Interviewer: A loop histidine stands out at this site on a TsaA-like domain-containing protein from Sulfolobaceae.

The target is: MSVCFKYIGYIKRKDNSSSRQDIVEVIVDKEYEEGLTGIEGFSHIILVYHLHLVNEYRLIRDRDNIKIGVFATRSQFRPNPIGISVCELVKREGNILYVRGVNAYDGTPVLDIKPYDEWDRVEKIRVPFWHNAK

The starting nanobody is: EVQLVESGGGVVQPGGSLRLSCAASGFTNNWIIMYWYRQAAGIERELIASIWNDGKKNYVDSVKGRFTISRDNSENTMYLQMNSLRAEDTGLYYCAALVRLRGPLGDYWGQGTLVTVSS

Co-folded model of the target and the binder:
Amino acid sequence: MSVCFKYIGYIKRKDNSSSRQDIVEVIVDKEYEEGLTGIEGFSHIILVYHLHLVNEYRLIRDRDNIKIGVFATRSQFRPNPIGISVCELVKREGNILYVRGVNAYDGTPVLDIKPYDEWDRVEKIRVPFWHNAK
Amino acid sequence: EVQLVESGGGVVQPGGSLRLSCAASGFTNNWIIMYWYRQAAGIERELIASIWNDGKKNYVDSVKGRFTISRDNSENTMYLQMNSLRAEDTGLYYCAALVRLRGPLGDYWGQGTLVTVSS
Repeated sequence: MSVCFKYIGYIKRKDNSSSRQDIVEVIVDKEYEEGLTGIEGFSHIILVYHLHLVNEYRLIRDRDNIKIGVFATRSQFRPNPIGISVCELVKREGNILYVRGVNAYDGTPVLDIKPYDEWDRVEKIRVPFWHNAK
Repeated sequence: EVQLVESGGGVVQPGGSLRLSCAASGFTNNWIIMYWYRQAAGIERELIASIWNDGKKNYVDSVKGRFTISRDNSENTMYLQMNSLRAEDTGLYYCAALVRLRGPLGDYWGQGTLVTVSS
């Protein structure tokens, strides 16, 4: 069984850079614009997007003779190529959110937007030695 | 139904040129952004150029100054002019589009056209 989601918008960048430091536009379709009511009260949001460039995946990757499962990575080459980013909400102008912290390419479609709040924060974490945190 | 069909691939010597075409049907003026991607053997698919409906164009660094993306609205066709081709440009080239049909945004892809740069 599969399920279908709607794109609610897309990411527009100044160039094909993927820098998390750039301010980018999250353009929300006018049909969904009213759903942004109240969002400016949050300094940070969670952006959920479709890595629509991806057409293949691998469940296992070898890295330095260690087998690592795709779900232990943030690789785009996964069964459902969904990306997530916690972003600073810089400002809103109508259906456009200006955000910093996303490394998705120009034109990437957006699936959902959620506020980031204290429920999402985890202060102490452990990662394996082979993790290349990006 | 939206369809994208690439053409213009072929075999070319280093330093040569090719022009790829992406013929579109099923939409006219309701597209958001169109793209060219390539995939070489053993390498992940990569975005190489994009063109927005407002005419803004973007390129990755490896093709800047050599490749030019363009679109002819009267023929509903996107082009990629590839000059000064190198062996590393060999790959399968796809076009893609983000289009607003009645209501939802949709993602559409061509099947690709092969470019081989070899001496």

Numbering is sequential along each chain, with no antibody scheme. How firm is the evidence?

Designer: Every structure and binding effect here is a computed guess, presumably sensible, but never measured.

Interviewer: What does D107Q do in the binder's CDR3?

Designer: Predicted affinity rises. The starting design cannot be placed reliably on the target, but now glutamine rests against target H52. A longer, neutral side chain may suit that spot. This becomes the baseline.

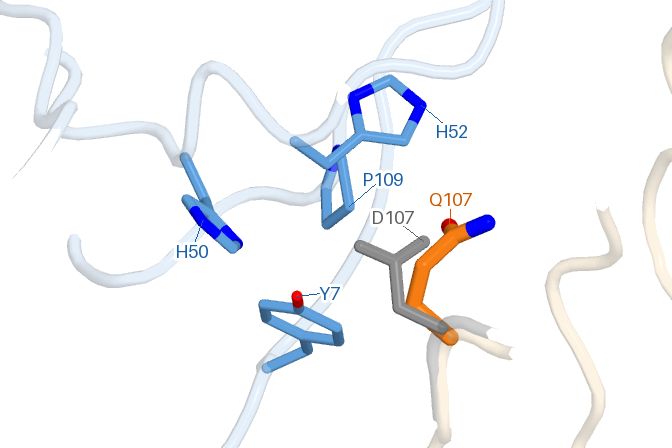
D107Q near target Y7, H50, H52 and P109, with the old side chain gray, the new one orange and target residues blue. Dashes in these pictures mark polar contacts in a single prediction; a bond that most other predictions lack is treated as absent in the text.

Interviewer: And K57L, in CDR2?

Designer: Predicted affinity holds about level. Neither lysine nor leucine keeps in touch with the target, so the baseline retains lysine.

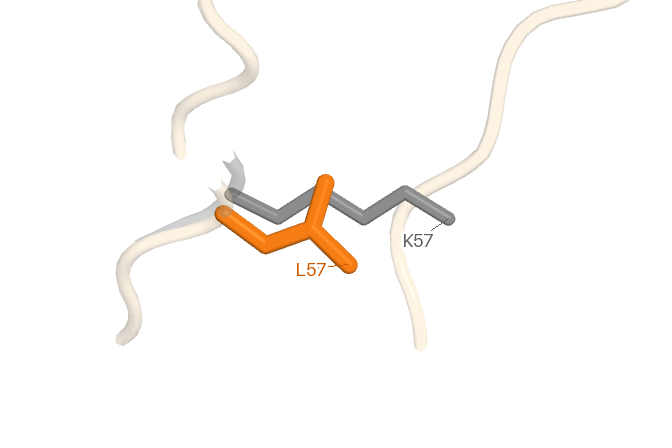
K57L, with no target residue close enough to draw.

Interviewer: What about Y35D, in CDR1?

Designer: Predicted affinity falls sharply. The tyrosine lies against target H52 and hydrogen-bonds to it. Aspartate is probably too short for that job, and the binder has no dependable placement.

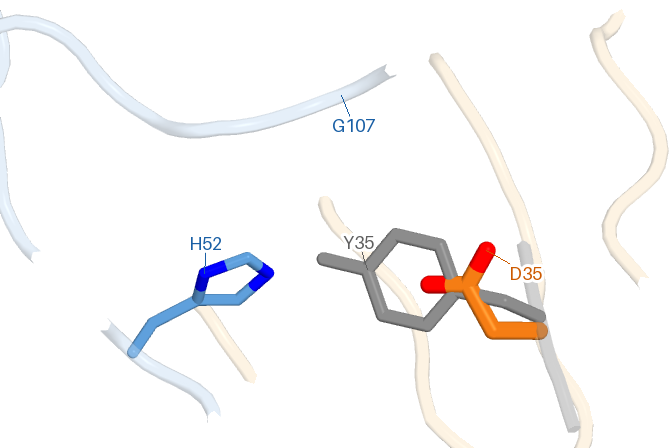
Y35D beside target H52 and G107.

Interviewer: I33S, in the same loop?

Designer: It brings a steep fall in predicted affinity. Isoleucine covers target D106 and G107, whereas with serine the docking is uncertain. A small polar group presumably leaves that surface unfilled.

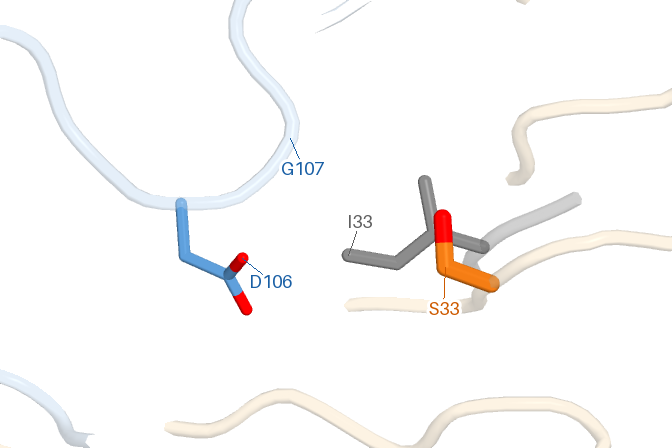
I33S beside target D106 and G107.

Interviewer: How does Q107P fare?

Designer: Predicted affinity falls a long way. Glutamine meets target H52, but proline yields no trustworthy complex. Its ring has little reach and may also distort CDR3.

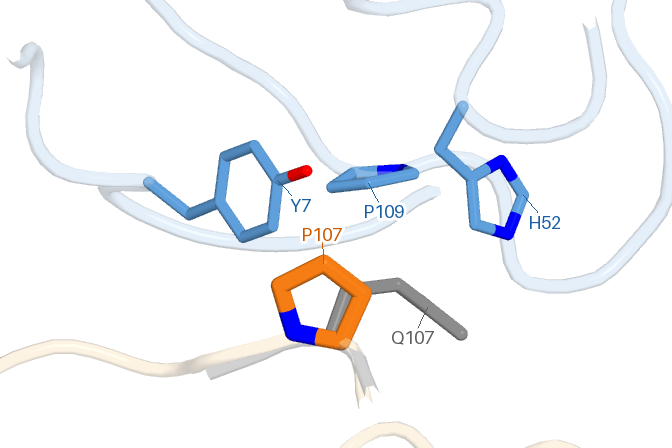
Q107P near target Y7, H52 and P109.

Interviewer: What happens with W52E, in CDR2?

Designer: There is a large fall in predicted affinity. Tryptophan spans target Y10, K12, D106 and G107, and hydrogen-bonds to that aspartate. Glutamate leaves the placement unresolved, plausibly because it removes the broad ring and brings one acid near another.

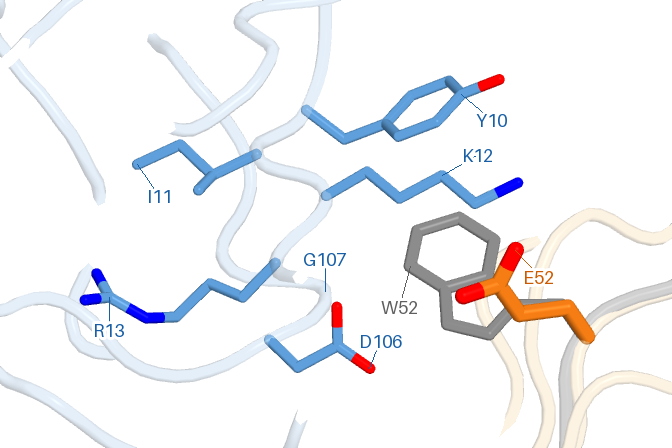
W52E laid onto the earlier design's pose, near target Y10, K12, D106 and G107.

Interviewer: And I32V, in CDR1?

Designer: Predicted affinity falls. Isoleucine leans on target Y10, and with valine the binder's position becomes uncertain. Even one carbon seems to matter against that ring.

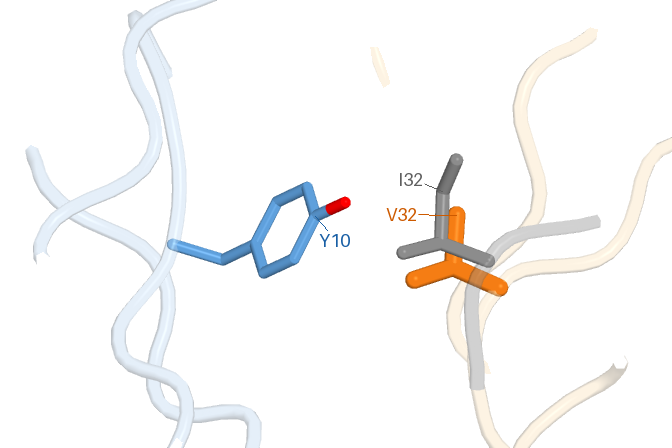
I32V beside target Y10.

Interviewer: What comes of W52A+R100Y+L105V?

Designer: Predicted affinity falls heavily, and no reliable arrangement emerges. Besides the tryptophan, this step replaces two CDR3 residues: an arginine salt-bridged to target D29, and a leucine nestled against target Y7, G9 and D29. The blame cannot be divided. The baseline still carries only D107Q.

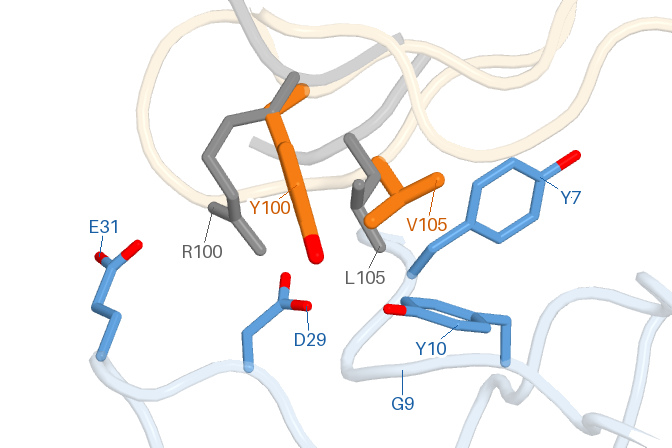
L105V and R100Y laid onto the earlier design's pose, near target Y7, G9, Y10, D29 and E31.

Interviewer: How about K56T+Y59N+P104E?

Designer: With these, predicted affinity rises. In CDR2, lysine gives up its contact with target K14 and its hydrogen bonds to the target backbone at R13 and K14, while threonine just grazes target K12. Binder position 59 brushes target N16 either way. In CDR3, glutamate forms a salt bridge with target K6, where proline has no lasting contact. Binder V60 and L105 also gain contacts with target N16 and Y10, respectively. The charge pair is a plausible contributor, but no edit is isolated. All three join the baseline.

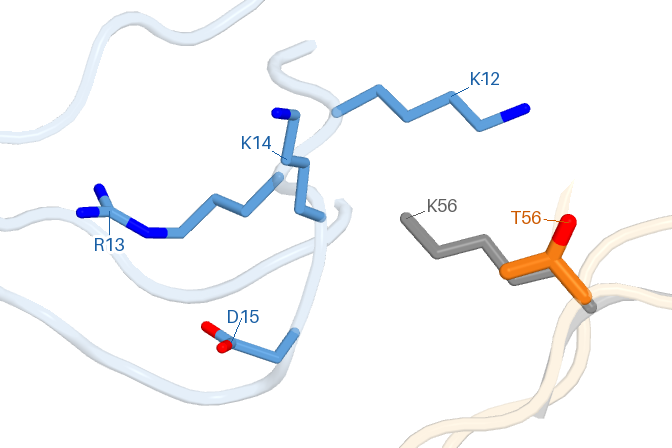
K56T near target K12, R13, K14 and D15.

Interviewer: What does G106Q do in CDR3?

Designer: Predicted affinity rises, and the edit is kept. Glycine skims target Y7, while glutamine has no consistent partner, so its own contacts don't explain the gain. Framework residue W109 of the binder acquires a hydrogen bond to the backbone of target H52, suggesting an indirect adjustment.

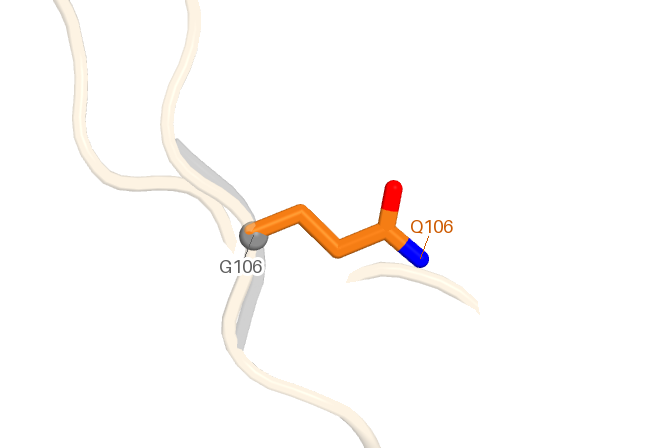
G106Q, with no target residue close enough to draw.

Interviewer: And I33R?

Designer: Predicted affinity falls steeply. Isoleucine's fit against target D106 and G107 gives way to an uncertain complex. Despite the nearby acid, arginine fares badly, as serine does, so the spot probably prefers a compact nonpolar group.

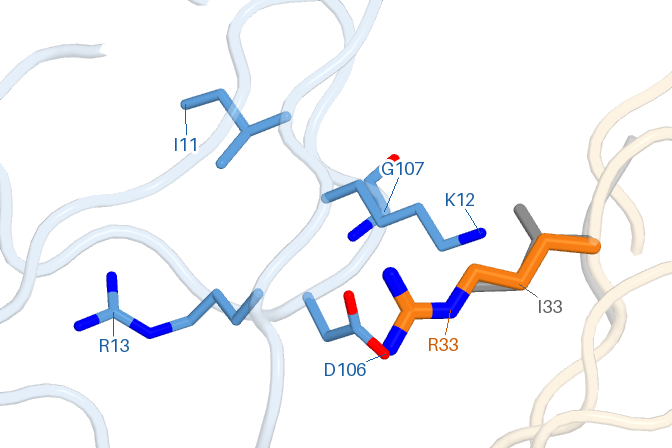
I33R laid onto the earlier design's pose, near target K12, R13, D106 and G107.

Interviewer: What about W52Y?

Designer: The fall in predicted affinity is large. Tyrosine still touches target Y10, K12 and D106 and keeps the hydrogen bond, but misses target G107. Binder D54 loses its salt bridge to target K12, and binder L105 and Q107 part from target Y10 and Y7, respectively. The smaller ring may change how the whole binder sits.

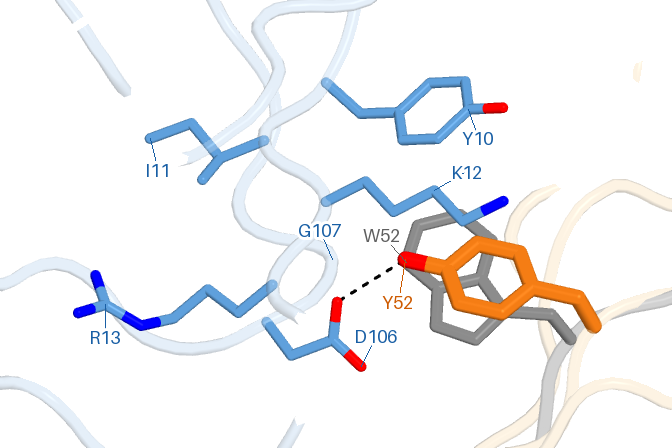
W52Y near target Y10, K12, D106 and G107.

Interviewer: How does I33S+N58Y+L105Y turn out?

Designer: Predicted affinity falls far, with no credible docking. In the baseline, the CDR2 asparagine touches target D15 and N16 and hydrogen-bonds to target D106, while the leucine covers target Y7, G9, Y10 and D29. I33S is damaging alone and could suffice here, so this step says little about the other edits.

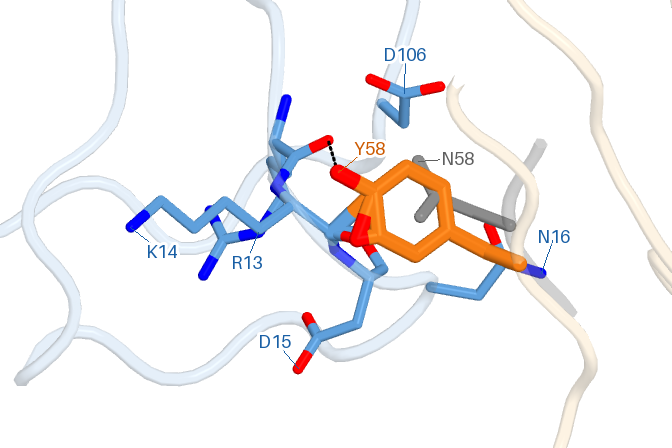
N58Y from the combined step, near target D15, N16 and D106.

Interviewer: And N58Y by itself?

Designer: Predicted affinity falls. Tyrosine lies against target D15, N16 and D106 but lacks asparagine's hydrogen bond. Binder K64 reaches target N16, yet binder Q107 leaves target Y7 and H52, and binder W109 loses its backbone hydrogen bond. The extra bulk may tilt the binder.

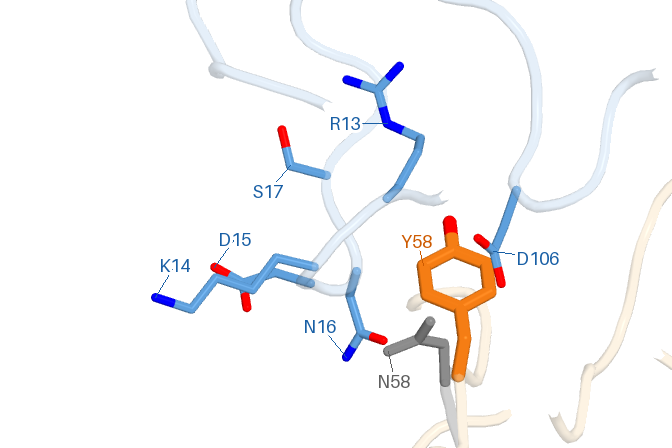
N58Y alone, near target D15, N16, S17 and D106.

Interviewer: What follows from L98I, in CDR3?

Designer: A sharp fall in predicted affinity. Leucine sits against target Y7 and Y10, whereas isoleucine meets target P109 instead. Binder Y37 gains a hydrogen bond to target H52, but binder Y35, Q107 and W109 each lose an interaction. Branching nearer the backbone apparently fits poorly.

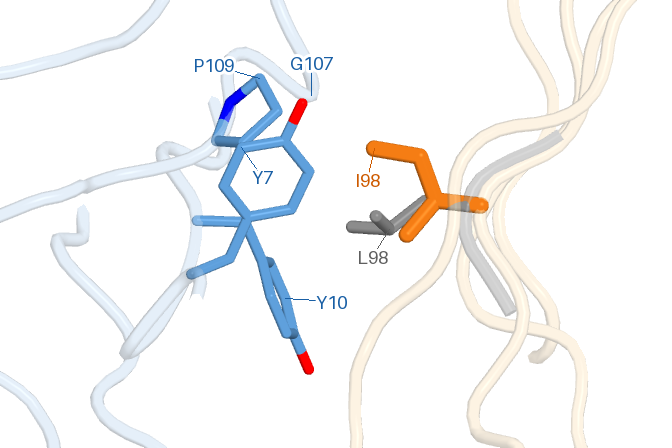
L98I near target Y7, Y10, G107 and P109.

Interviewer: Y35F?

Designer: Predicted affinity falls. Phenylalanine touches target H52 and G107 but has no hydroxyl to bond with the histidine. Binder Q107 switches from packing to hydrogen bonding at target H52, and binder W109 trades its backbone bond for contact with target L53. These shifts seem not to compensate.

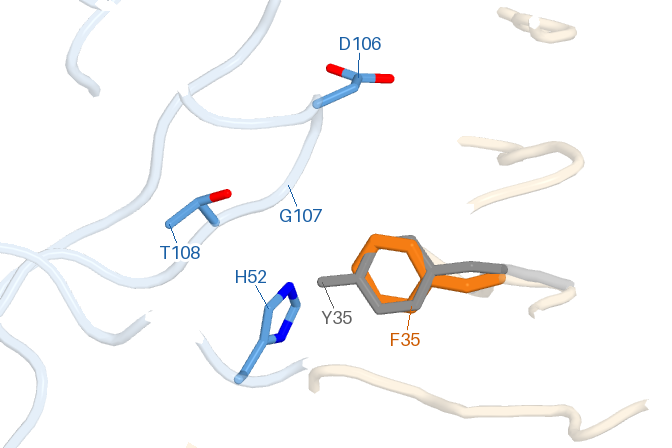
Y35F near target H52, D106, G107 and T108.

Interviewer: What does L98F do?

Designer: Predicted affinity falls greatly. Phenylalanine retains target Y7 and Y10 and adds target P109, but binder Q107 loses target Y7 and binder W109 loses its backbone hydrogen bond. Taken with isoleucine, this suggests that leucine's shape matters beyond its being nonpolar.

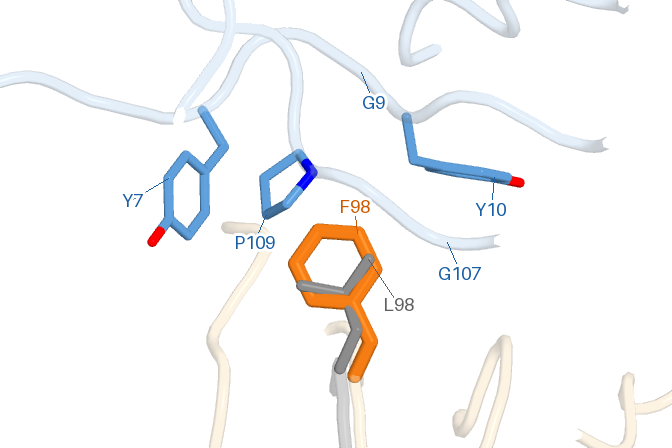
L98F near target Y7, G9, Y10, G107 and P109.

Interviewer: And W52R?

Designer: Predicted affinity falls sharply. Arginine forms a salt bridge with target D106 and bonds to the backbone of target R13, but abandons target Y10 and G107 and presses its positive charge against target K12. Some contacts appear elsewhere, while the links from binder E44, S50 and D54 to target Q76, D106 and K12 vanish. Repulsion and lost ring surface probably outweigh the gains.

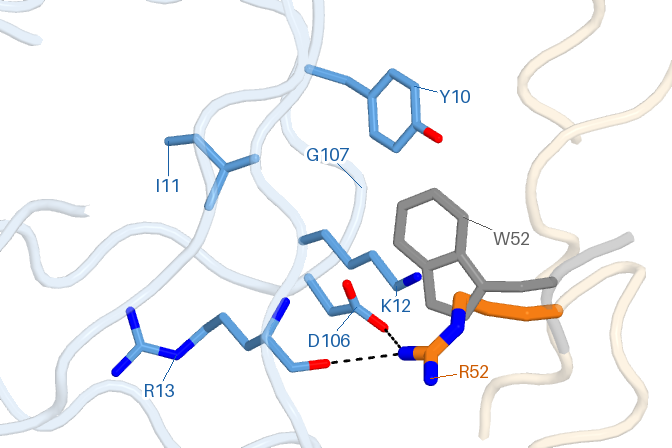
W52R near target Y10, K12, R13, D106 and G107.

Interviewer: Which design comes out best?

Designer: The one carrying K56T+Y59N+P104E+G106Q+D107Q. Its predicted affinity is far above the start's, though confidence in the modelled interface is only moderate.

Its sequence is: EVQLVESGGGVVQPGGSLRLSCAASGFTNNWIIMYWYRQAAGIERELIASIWNDGTKNNVDSVKGRFTISRDNSENTMYLQMNSLRAEDTGLYYCAALVRLRGELQQYWGQGTLVTVSS

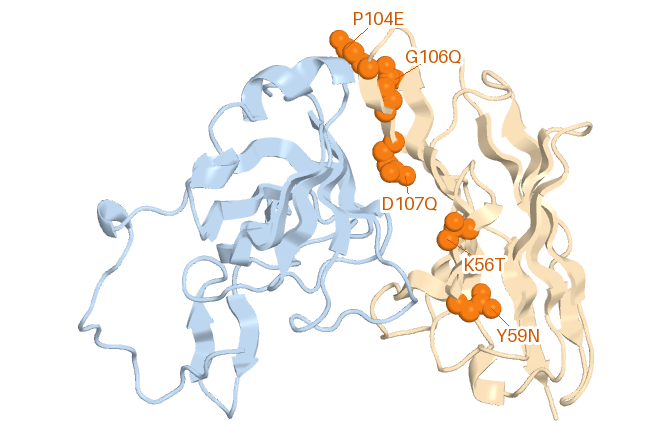
The final complex, with the target pale blue, the binder pale orange and side chains that differ from the start as orange spheres.

Interviewer: So what does this target want from a binder?

Designer: The predictions favor closely fitted nonpolar side chains over target Y7, Y10 and G107. On the binder, that means tryptophan at 52, isoleucines at 32 and 33, and leucine at 98. They also favor hydrogen bonds from binder Y35 to target H52 and from binder W52 and N58 to target D106, with binder Q107 lying against target Y7 and H52.

Around these, binder D54, R100 and E104 pair with the opposite charges of target K12, D29 and K6, and binder L105 adds nonpolar cover, though none of those positions is tested alone.

The predictions argue against shrinking the central side chains, making them charged, or putting proline at binder 107 or tyrosine at binder 58. Even similar replacements lower predicted affinity in the core, so exact shape appears to count as much as chemical class.